# Designing a minibinder for a VOC domain-containing protein from Actinomycetes

Target sequence: MDELFAGIAVADFPRALEWYRRLFGRDPDVVAHDREVLWQVSGTGWVFVVEDAVRAGRGLVAVSVPDLDGLLRDLAARSIRSGPVTREGEDARKAVVPDPEGNSIAFIEVAGA

Starting binder: SSFSILFALELEDGSTRYYPLNGITEEKIEKLKKIFESEGYKFVVDKKERRIDIYDKNGNLIFTFKYRLS

Co-folded model of the target and the binder:
Amino acid sequence: MDELFAGIAVADFPRALEWYRRLFGRDPDVVAHDREVLWQVSGTGWVFVVEDAVRAGRGLVAVSVPDLDGLLRDLAARSIRSGPVTREGEDARKAVVPDPEGNSIAFIEVAGA
Amino acid sequence: SSFSILFALELEDGSTRYYPLNGITEEKIEKLKKIFESEGYKFVVDKKERRIDIYDKNGNLIFTFKYRLS
């Protein structure tokens, strides 16, 4: 019915494309144009990466995940390091992954869904 | 047991509150707008471009979302 597209602005698009390809572990699901790509992270949720030097490095995208420890092991295997796992409120765990330009990807595991 | 996009709201005490979205409707957008504005953010909805831009208290654009309805 509807879709949500969370945006990440970068200044160096070729470098960002390579880094996000490693973050997600696959090629983009959609290439909108030569400076914008998208990954579908859920049935209705997307993350897009776009060249926009004015906004670059200030973004935050938050994604819930079912298995944070498994995700972090996969990221480490692809040479992506996260910040420490922290508690978020009473029932969530979070790890923040900085991209090379200072944007933040927060992965959040919520107990009991 | 799946991935979801979350809206992130940074509170004045430095903590962050997350709002899960398993779909988007005009009603949900209006509710989120009220929540973000009550915390001092500027939450701008451009219905023509189907884009949401969220600015912090200093006027910096920190989040951009696009959406598609129906």
């Amino acid at each position: 019915m509807d879709e949500l597209f969370a945006g990440i602005a970068v200044a160096d698009f070729p470098r960002a494309l390579e880094w996000y390809r490693r973050l997600f572990g696959r090629d983009p699901d959609v290439v909108a144009h030569d400076r914008e790509v998208l990954w579908q992270v859920s049935g209705t949720g997307w993350v897009f990466v776009v060249e926009d030097a004015v906004r670059a490095g200030r973004g935050l995208v938050a994604v819930s995940v079912p298995d944070l420890d498994g995700l972090l092991r996969d990221l480490a295997a692809r040479s992506i390091r996260s910040g420490p796992v922290t508690r978020e409120g009473e029932d969530a765990r979070k790890a923040v992954v900085p991209d090379p330009e200072g944007n933040s990807i927060a992965f959040i595991e919520v107990a009991g869904a | 047991s799946s991935f979801s996009i979350l809206f992130a709201l940074e509170l004045e005490d430095g903590s962050t509150r997350y709002y899960p979205l398993n779909g988007i409707t005009e009603e949900k957008i209006e509710k989120l707008k009220k929540i973000f504005e009550s915390e001092g953010y500027k939450f701008v909805v451009d219905k023509k471009e189907r884009r949401i831009d969220i600015y912090d208290k200093n006027g910096n654009l920190i989040f951009t979302f696009k959406y598609r309805l129906s």

All structures and binding effects here are computer predictions, not measurements.

## The edge near target Arg58

What do N60V and I62D do to the starting design? The pair is predicted to be harmless, with no clear gain, so the start remains the incumbent, or best design so far. Binder Asn60, in a loop, rests against target Arg58, whereas valine finds no lasting partner. On the fifth strand, Ile62 and its replacement both only graze target Gly59 and Leu60. Neither side chain seems important here.

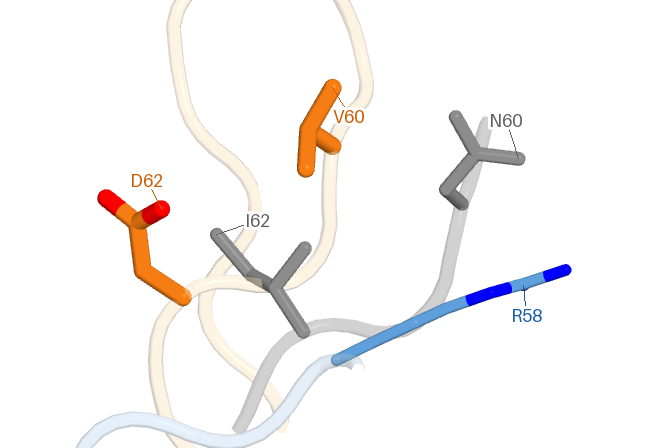
I62D and N60V near target Arg58, with old side chains gray, new ones orange and target residues blue. Each close-up shows one of several predicted models, with close polar atoms joined by dashes; the text follows the consensus of the predictions, so the two can differ.

## The N-terminal loop and the fifth strand

How does the binder fare with I5T and L6M? It is expected to be a much weaker binder, and cannot be placed reliably on the target. In the incumbent's N-terminal loop, Ile5 lies against target Leu4, Ala6, Val41 and Gly45. Leu6 nestles among target Ala62, Val63, Ser64 and Ile108, with a backbone hydrogen bond to Ala62. Polar threonine or flexible methionine could each unsettle this largely hydrophobic fit.

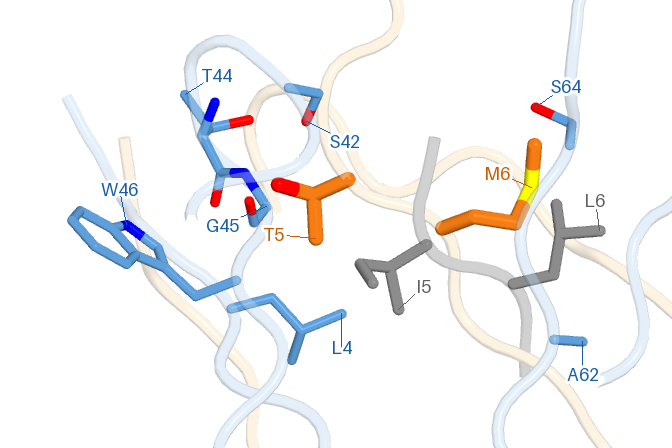
I5T and L6M, laid onto the earlier pose, near target Leu4, Gly45, Ala62 and Ser64.

What about L6T with Y67N? The predicted loss is large, and the binding position becomes uncertain. Binder Tyr67, on the fifth strand, only brushes target Glu3 and Phe5, though it might support the fold. The likelier cause is threonine being too short and polar to replace Leu6 against target Ala62 and Ile108.

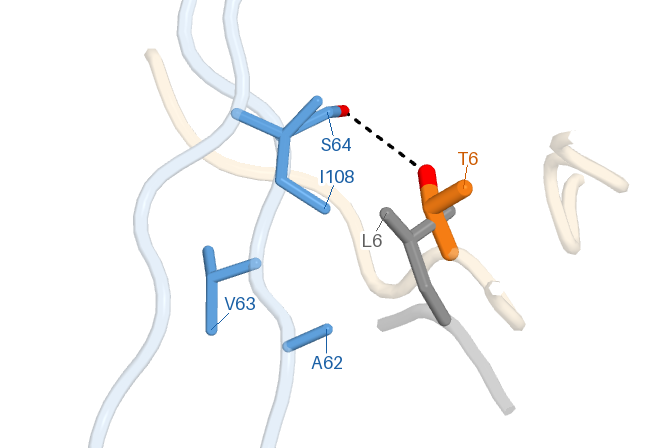
L6T beside target Ala62, Val63, Ser64 and Ile108.

Where do S1I and F63R lead? They give a far poorer predicted binder with no dependable docking arrangement. Binder Ser1 has only a glancing contact with target Pro66, while Phe63, on the fifth strand, leans on target Leu60. Arginine would bring positive charge to a nonpolar spot near target Arg55, a plausible cost, although S1I is never tested separately.

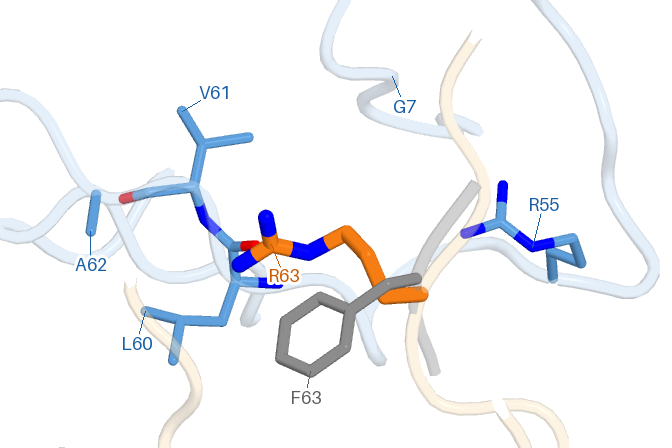
F63R, laid onto the earlier pose, near target Gly7, Arg55, Leu60, Val61 and Ala62.

What follows from L6A and R68Y? The modelled interface deteriorates sharply, leaving the binder's placement in doubt. Alanine removes most of the nonpolar bulk of binder Leu6. On the fifth strand, Arg68 lies against target Phe5 and forms a salt bridge with Glu3, which uncharged tyrosine cannot reproduce. Either loss could matter, but every replacement of Leu6 has accompanied a large setback.

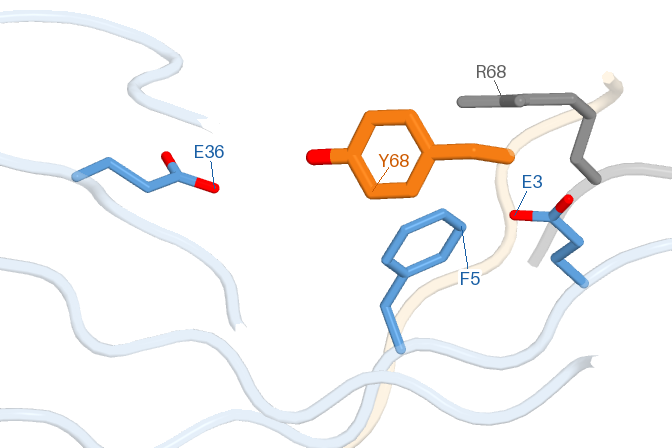
R68Y beside target Glu3, Phe5 and Glu36.

How do F3L and S70A, at opposite ends of the chain, turn out? They are predicted to be harmful, and no trustworthy complex emerges. Binder Phe3 covers target Val63, Val65 and Pro66, while Ser70 just skims Met1 and Asp2. Leucine may cover that patch less well, or the serine hydroxyl may be missed; this step cannot distinguish the two.

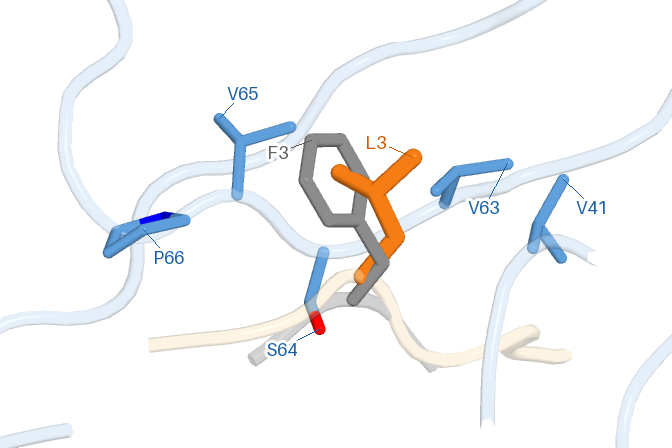
F3L near target Val41, Val63, Ser64, Val65 and Pro66.

## Around target Leu4 and Arg55

What happens with D53E and F65V? The predicted gain is large, and this design becomes the incumbent. On the binder's fourth strand, Asp53 has no stable partner, but the longer glutamate reaches target Arg55 to form a salt bridge. On the fifth, Phe65 contacts target Leu4 and Ala6, and valine keeps the Leu4 contact. Binder Phe63 now meets target Ala6 and Val61. Compact, strand-favoring valine may let the chains settle together, though the credit cannot be divided here.

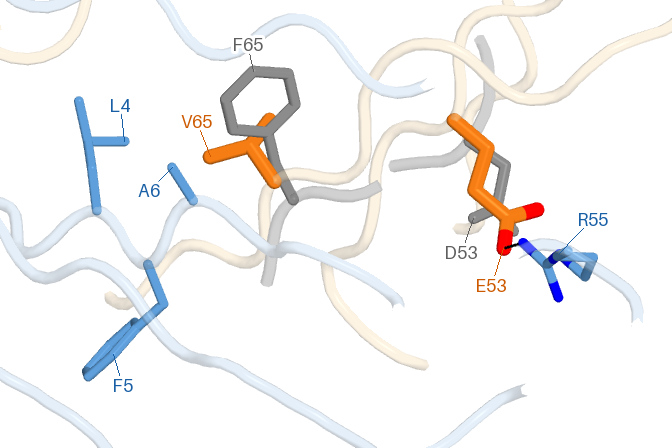
F65V and D53E with target Leu4, Phe5, Ala6 and Arg55.

What is the effect of L21Q and F63L? This variant is expected to bind much more weakly than the new incumbent. Binder position 21, in a loop, still touches target Leu4, but now offers a polar amide to a hydrophobic partner. Leu63 keeps the phenylalanine's contact with target Ala6 and loses Val61. Poorer nonpolar contact at either site could be responsible.

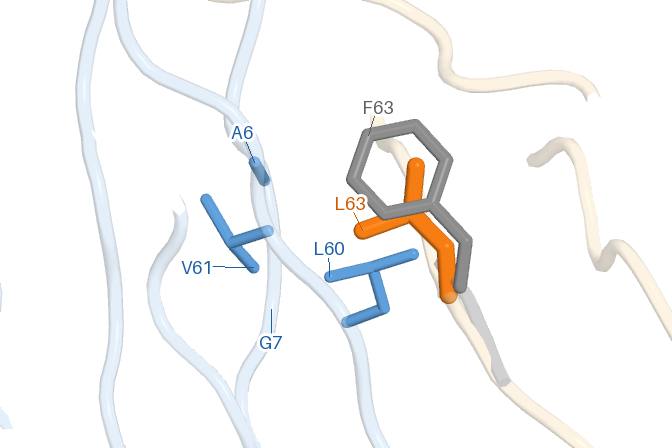
F63L near target Ala6, Gly7, Leu60 and Val61.

## The patch at target Val63 and the strand at Phe5

What comes of F3W and K66R? The modelled interface improves, and both mutations are carried forward. Like phenylalanine, binder Trp3 contacts target Val41, Val63 and Val65. It gives up Pro66, but its larger ring system reaches Phe24, Leu71 and Phe107. Arg66 keeps the backbone hydrogen bond to target Phe5 while losing lysine's packing against Phe5 and Phe48. Broader hydrophobic burial by tryptophan is the more apparent explanation.

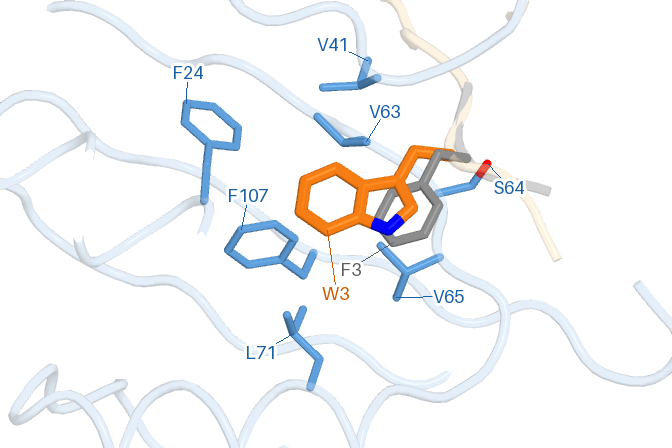
F3W among target Phe24, Val41, Val63, Val65, Leu71 and Phe107.

What if V65F and R66K restore the original residues there? The result is a much poorer predicted binder. Binder Phe65 contacts target Leu4 and Ala6, where valine was touching Leu4 and Phe5, and Lys66 again lies against Phe5 and Phe48. Elsewhere, binder Tyr18 loses its contact with target Ala62 and its hydrogen bond to Lys94, and Trp3 loses a backbone hydrogen bond to Ser42. The bulky ring at 65 may shift how the whole binder sits.

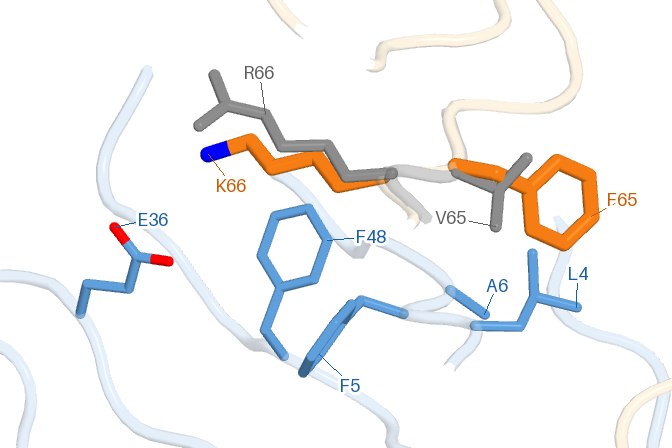
R66K and V65F near target Leu4, Phe5, Ala6, Glu36 and Phe48.

How does the incumbent respond to W3D and F63Q? The pair is predicted to be helpful, and the variant takes over as incumbent. Binder Asp3 abandons tryptophan's hydrophobic patch and lies by target Leu4. Gln63 touches target Leu60 in place of Ala6 and Val61. Binder Ser4 gains a hydrogen bond to target Ser42, and Ile5 meets Gly45. These contacts do not readily explain the gain, but they show that neither aromatic ring is indispensable.

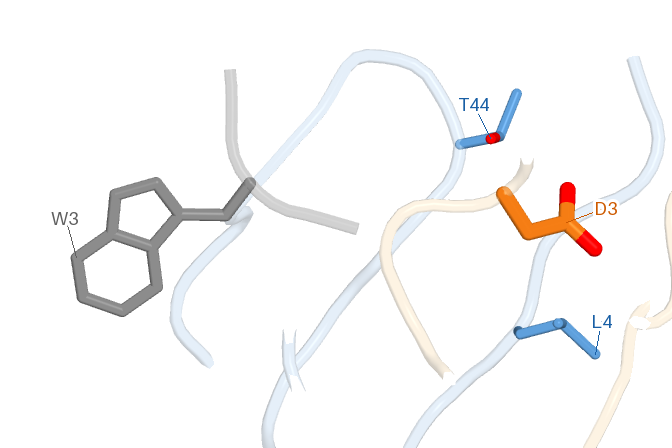
W3D near target Leu4 and Thr44, with the old binder laid onto the new pose.

## The flanking loops and strand edges

What do L21V and I62L bring? They bring a large predicted loss. Binder Val21 still touches target Leu4, and Leu62 preserves the backbone hydrogen bond that Ile62 now makes with target Leu60. However, binder Asp3 leaves target Leu4, and Val65 loses Ala6. Since position 62 accepted aspartate earlier, suspicion falls on the shorter side chain at 21, although these modest contact changes do not settle it.

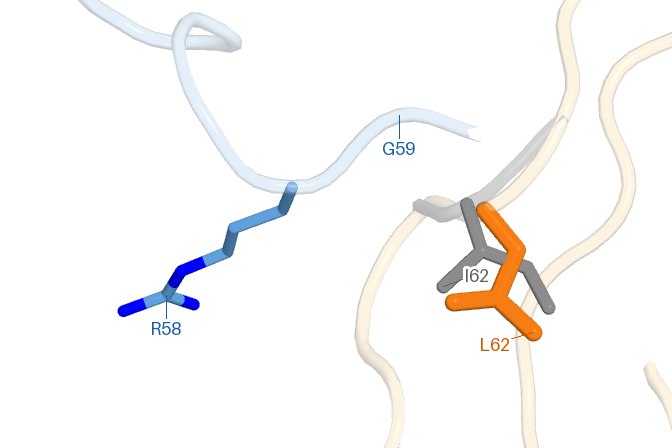
I62L near target Arg58 and Gly59.

What difference do S4G and S15E make? Predicted binding is about the same, and the incumbent stays. Binder Gly4 lacks the hydroxyl that bonded to target Ser42, but retains the backbone pairing with Ser64, which may be what matters. On the second strand, Ser15 scarcely reaches target Glu88; glutamate puts a like charge nearby without an evident net penalty.

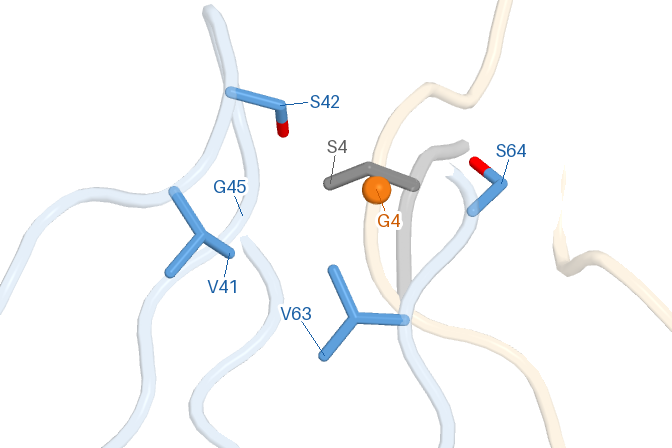
S4G near target Val41, Ser42, Gly45, Val63 and Ser64.

What is the outcome of L21P with E53D? The pair is predicted to be very harmful, with no reliable placement on the target. Proline may distort the loop that holds binder Leu21 against target Leu4. Shortening binder Glu53 probably breaks its salt bridge to target Arg55. The starting design docks with Asp53, so proline seems the likelier reason the placement is lost.

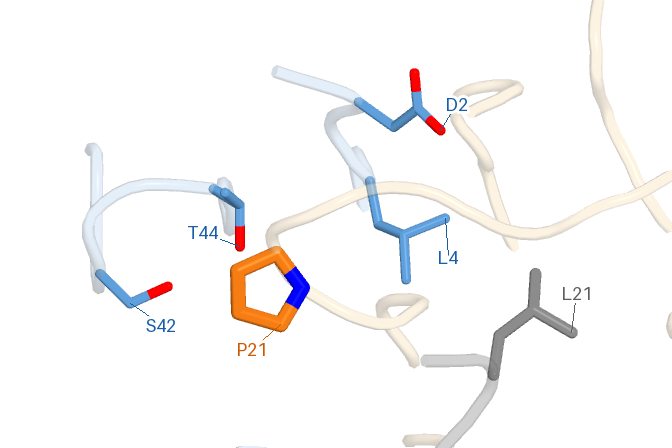
L21P, laid onto the earlier pose, near target Asp2, Leu4, Ser42 and Thr44.

How do Y18I and Q63I perform? The variant is expected to be a far weaker binder, and its position is unresolved. Binder Tyr18, on the second strand, spreads across target Ala62, Glu88, Lys94 and Ile108 and hydrogen-bonds to Lys94. Isoleucine has neither its reach nor its hydroxyl. Replacing Gln63 beside target Leu60 with a branched side chain may also contribute.

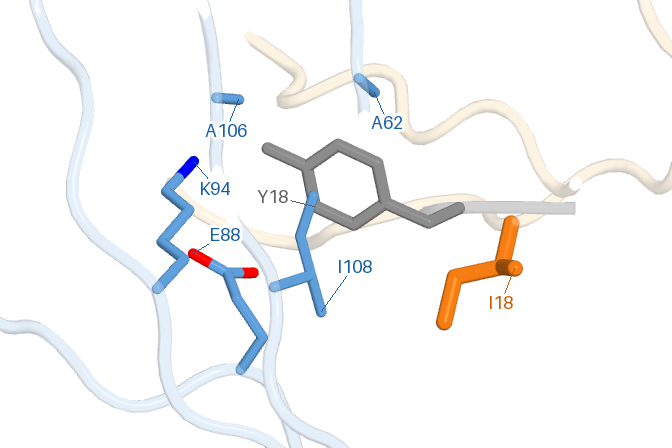
Y18I, laid onto the earlier pose, near target Ala62, Glu88, Lys94, Ala106 and Ile108.

What happens with I62V and R66K? They are predicted to be harmless but offer no clear advantage, so neither is kept. Binder Val62 maintains the backbone hydrogen bond to target Leu60. Lys66, like arginine, pairs with the backbone of target Phe5 and rests against Phe48. This tolerance suggests that V65F drove the earlier loss when paired with R66K, and that F3W drove the gain when paired with K66R.

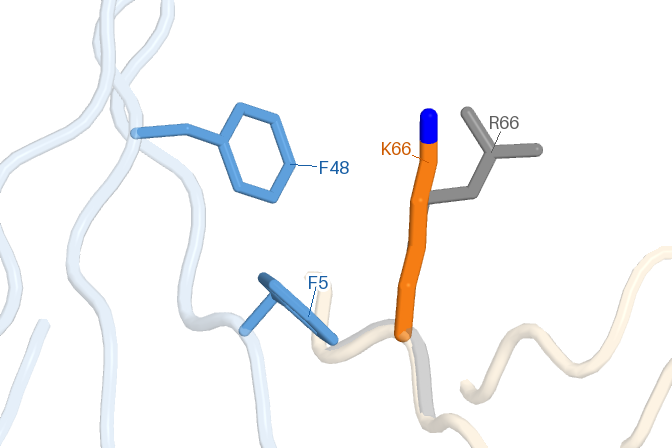
R66K beside target Phe5 and Phe48.

## The whole interface

The best design is the incumbent established by W3D and F63Q. It differs from the start by F3D, D53E, F63Q, F65V and K66R, and is a far better predicted binder with a confidently modelled interface.

Final binder: SSDSILFALELEDGSTRYYPLNGITEEKIEKLKKIFESEGYKFVVDKKERRIEIYDKNGNLIQTVRYRLS

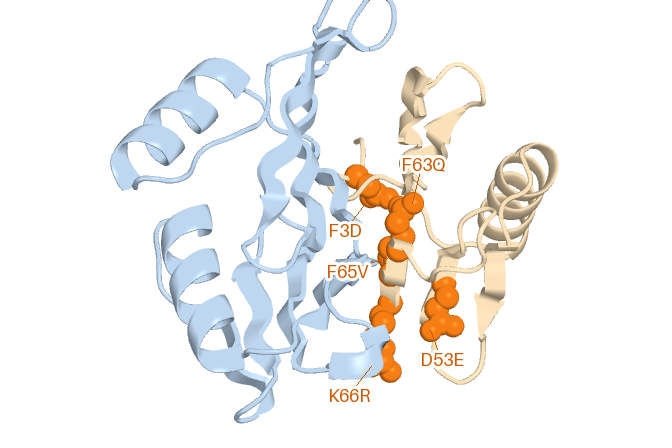
The final complex, with the target pale blue, the binder pale orange and side chains that differ from the start as orange spheres.

The predictions favor a binder that pairs its backbone with the target's exposed strands. Binder positions 64, 66 and 68 bond to target Gly7, Phe5 and Glu3, while positions 4, 6 and 62 bond to target Ser64, Ala62 and Leu60. The side chains at 4, 62 and 66 allow some variation.

Around that framework, the predictions favor well-fitted nonpolar side chains: binder Ile5, Leu21 and a compact Val65 against target Leu4, and Leu6 with Tyr18 over target Ala62 and Ile108. Polar partners complete the fit, with Tyr18 bonding to target Lys94, Glu53 reaching Arg55 and Arg68 meeting Glu3. Position 3 follows no simple rule, since tryptophan and aspartate each appear in a predicted gain. At 63, phenylalanine and glutamine are both accommodated.

The predictions argue against replacing Leu6, Tyr18 or Leu21, restoring a bulky ring at 65, or putting arginine, leucine or isoleucine at 63. Because every step pairs two mutations, these preferences for individual positions remain inferences.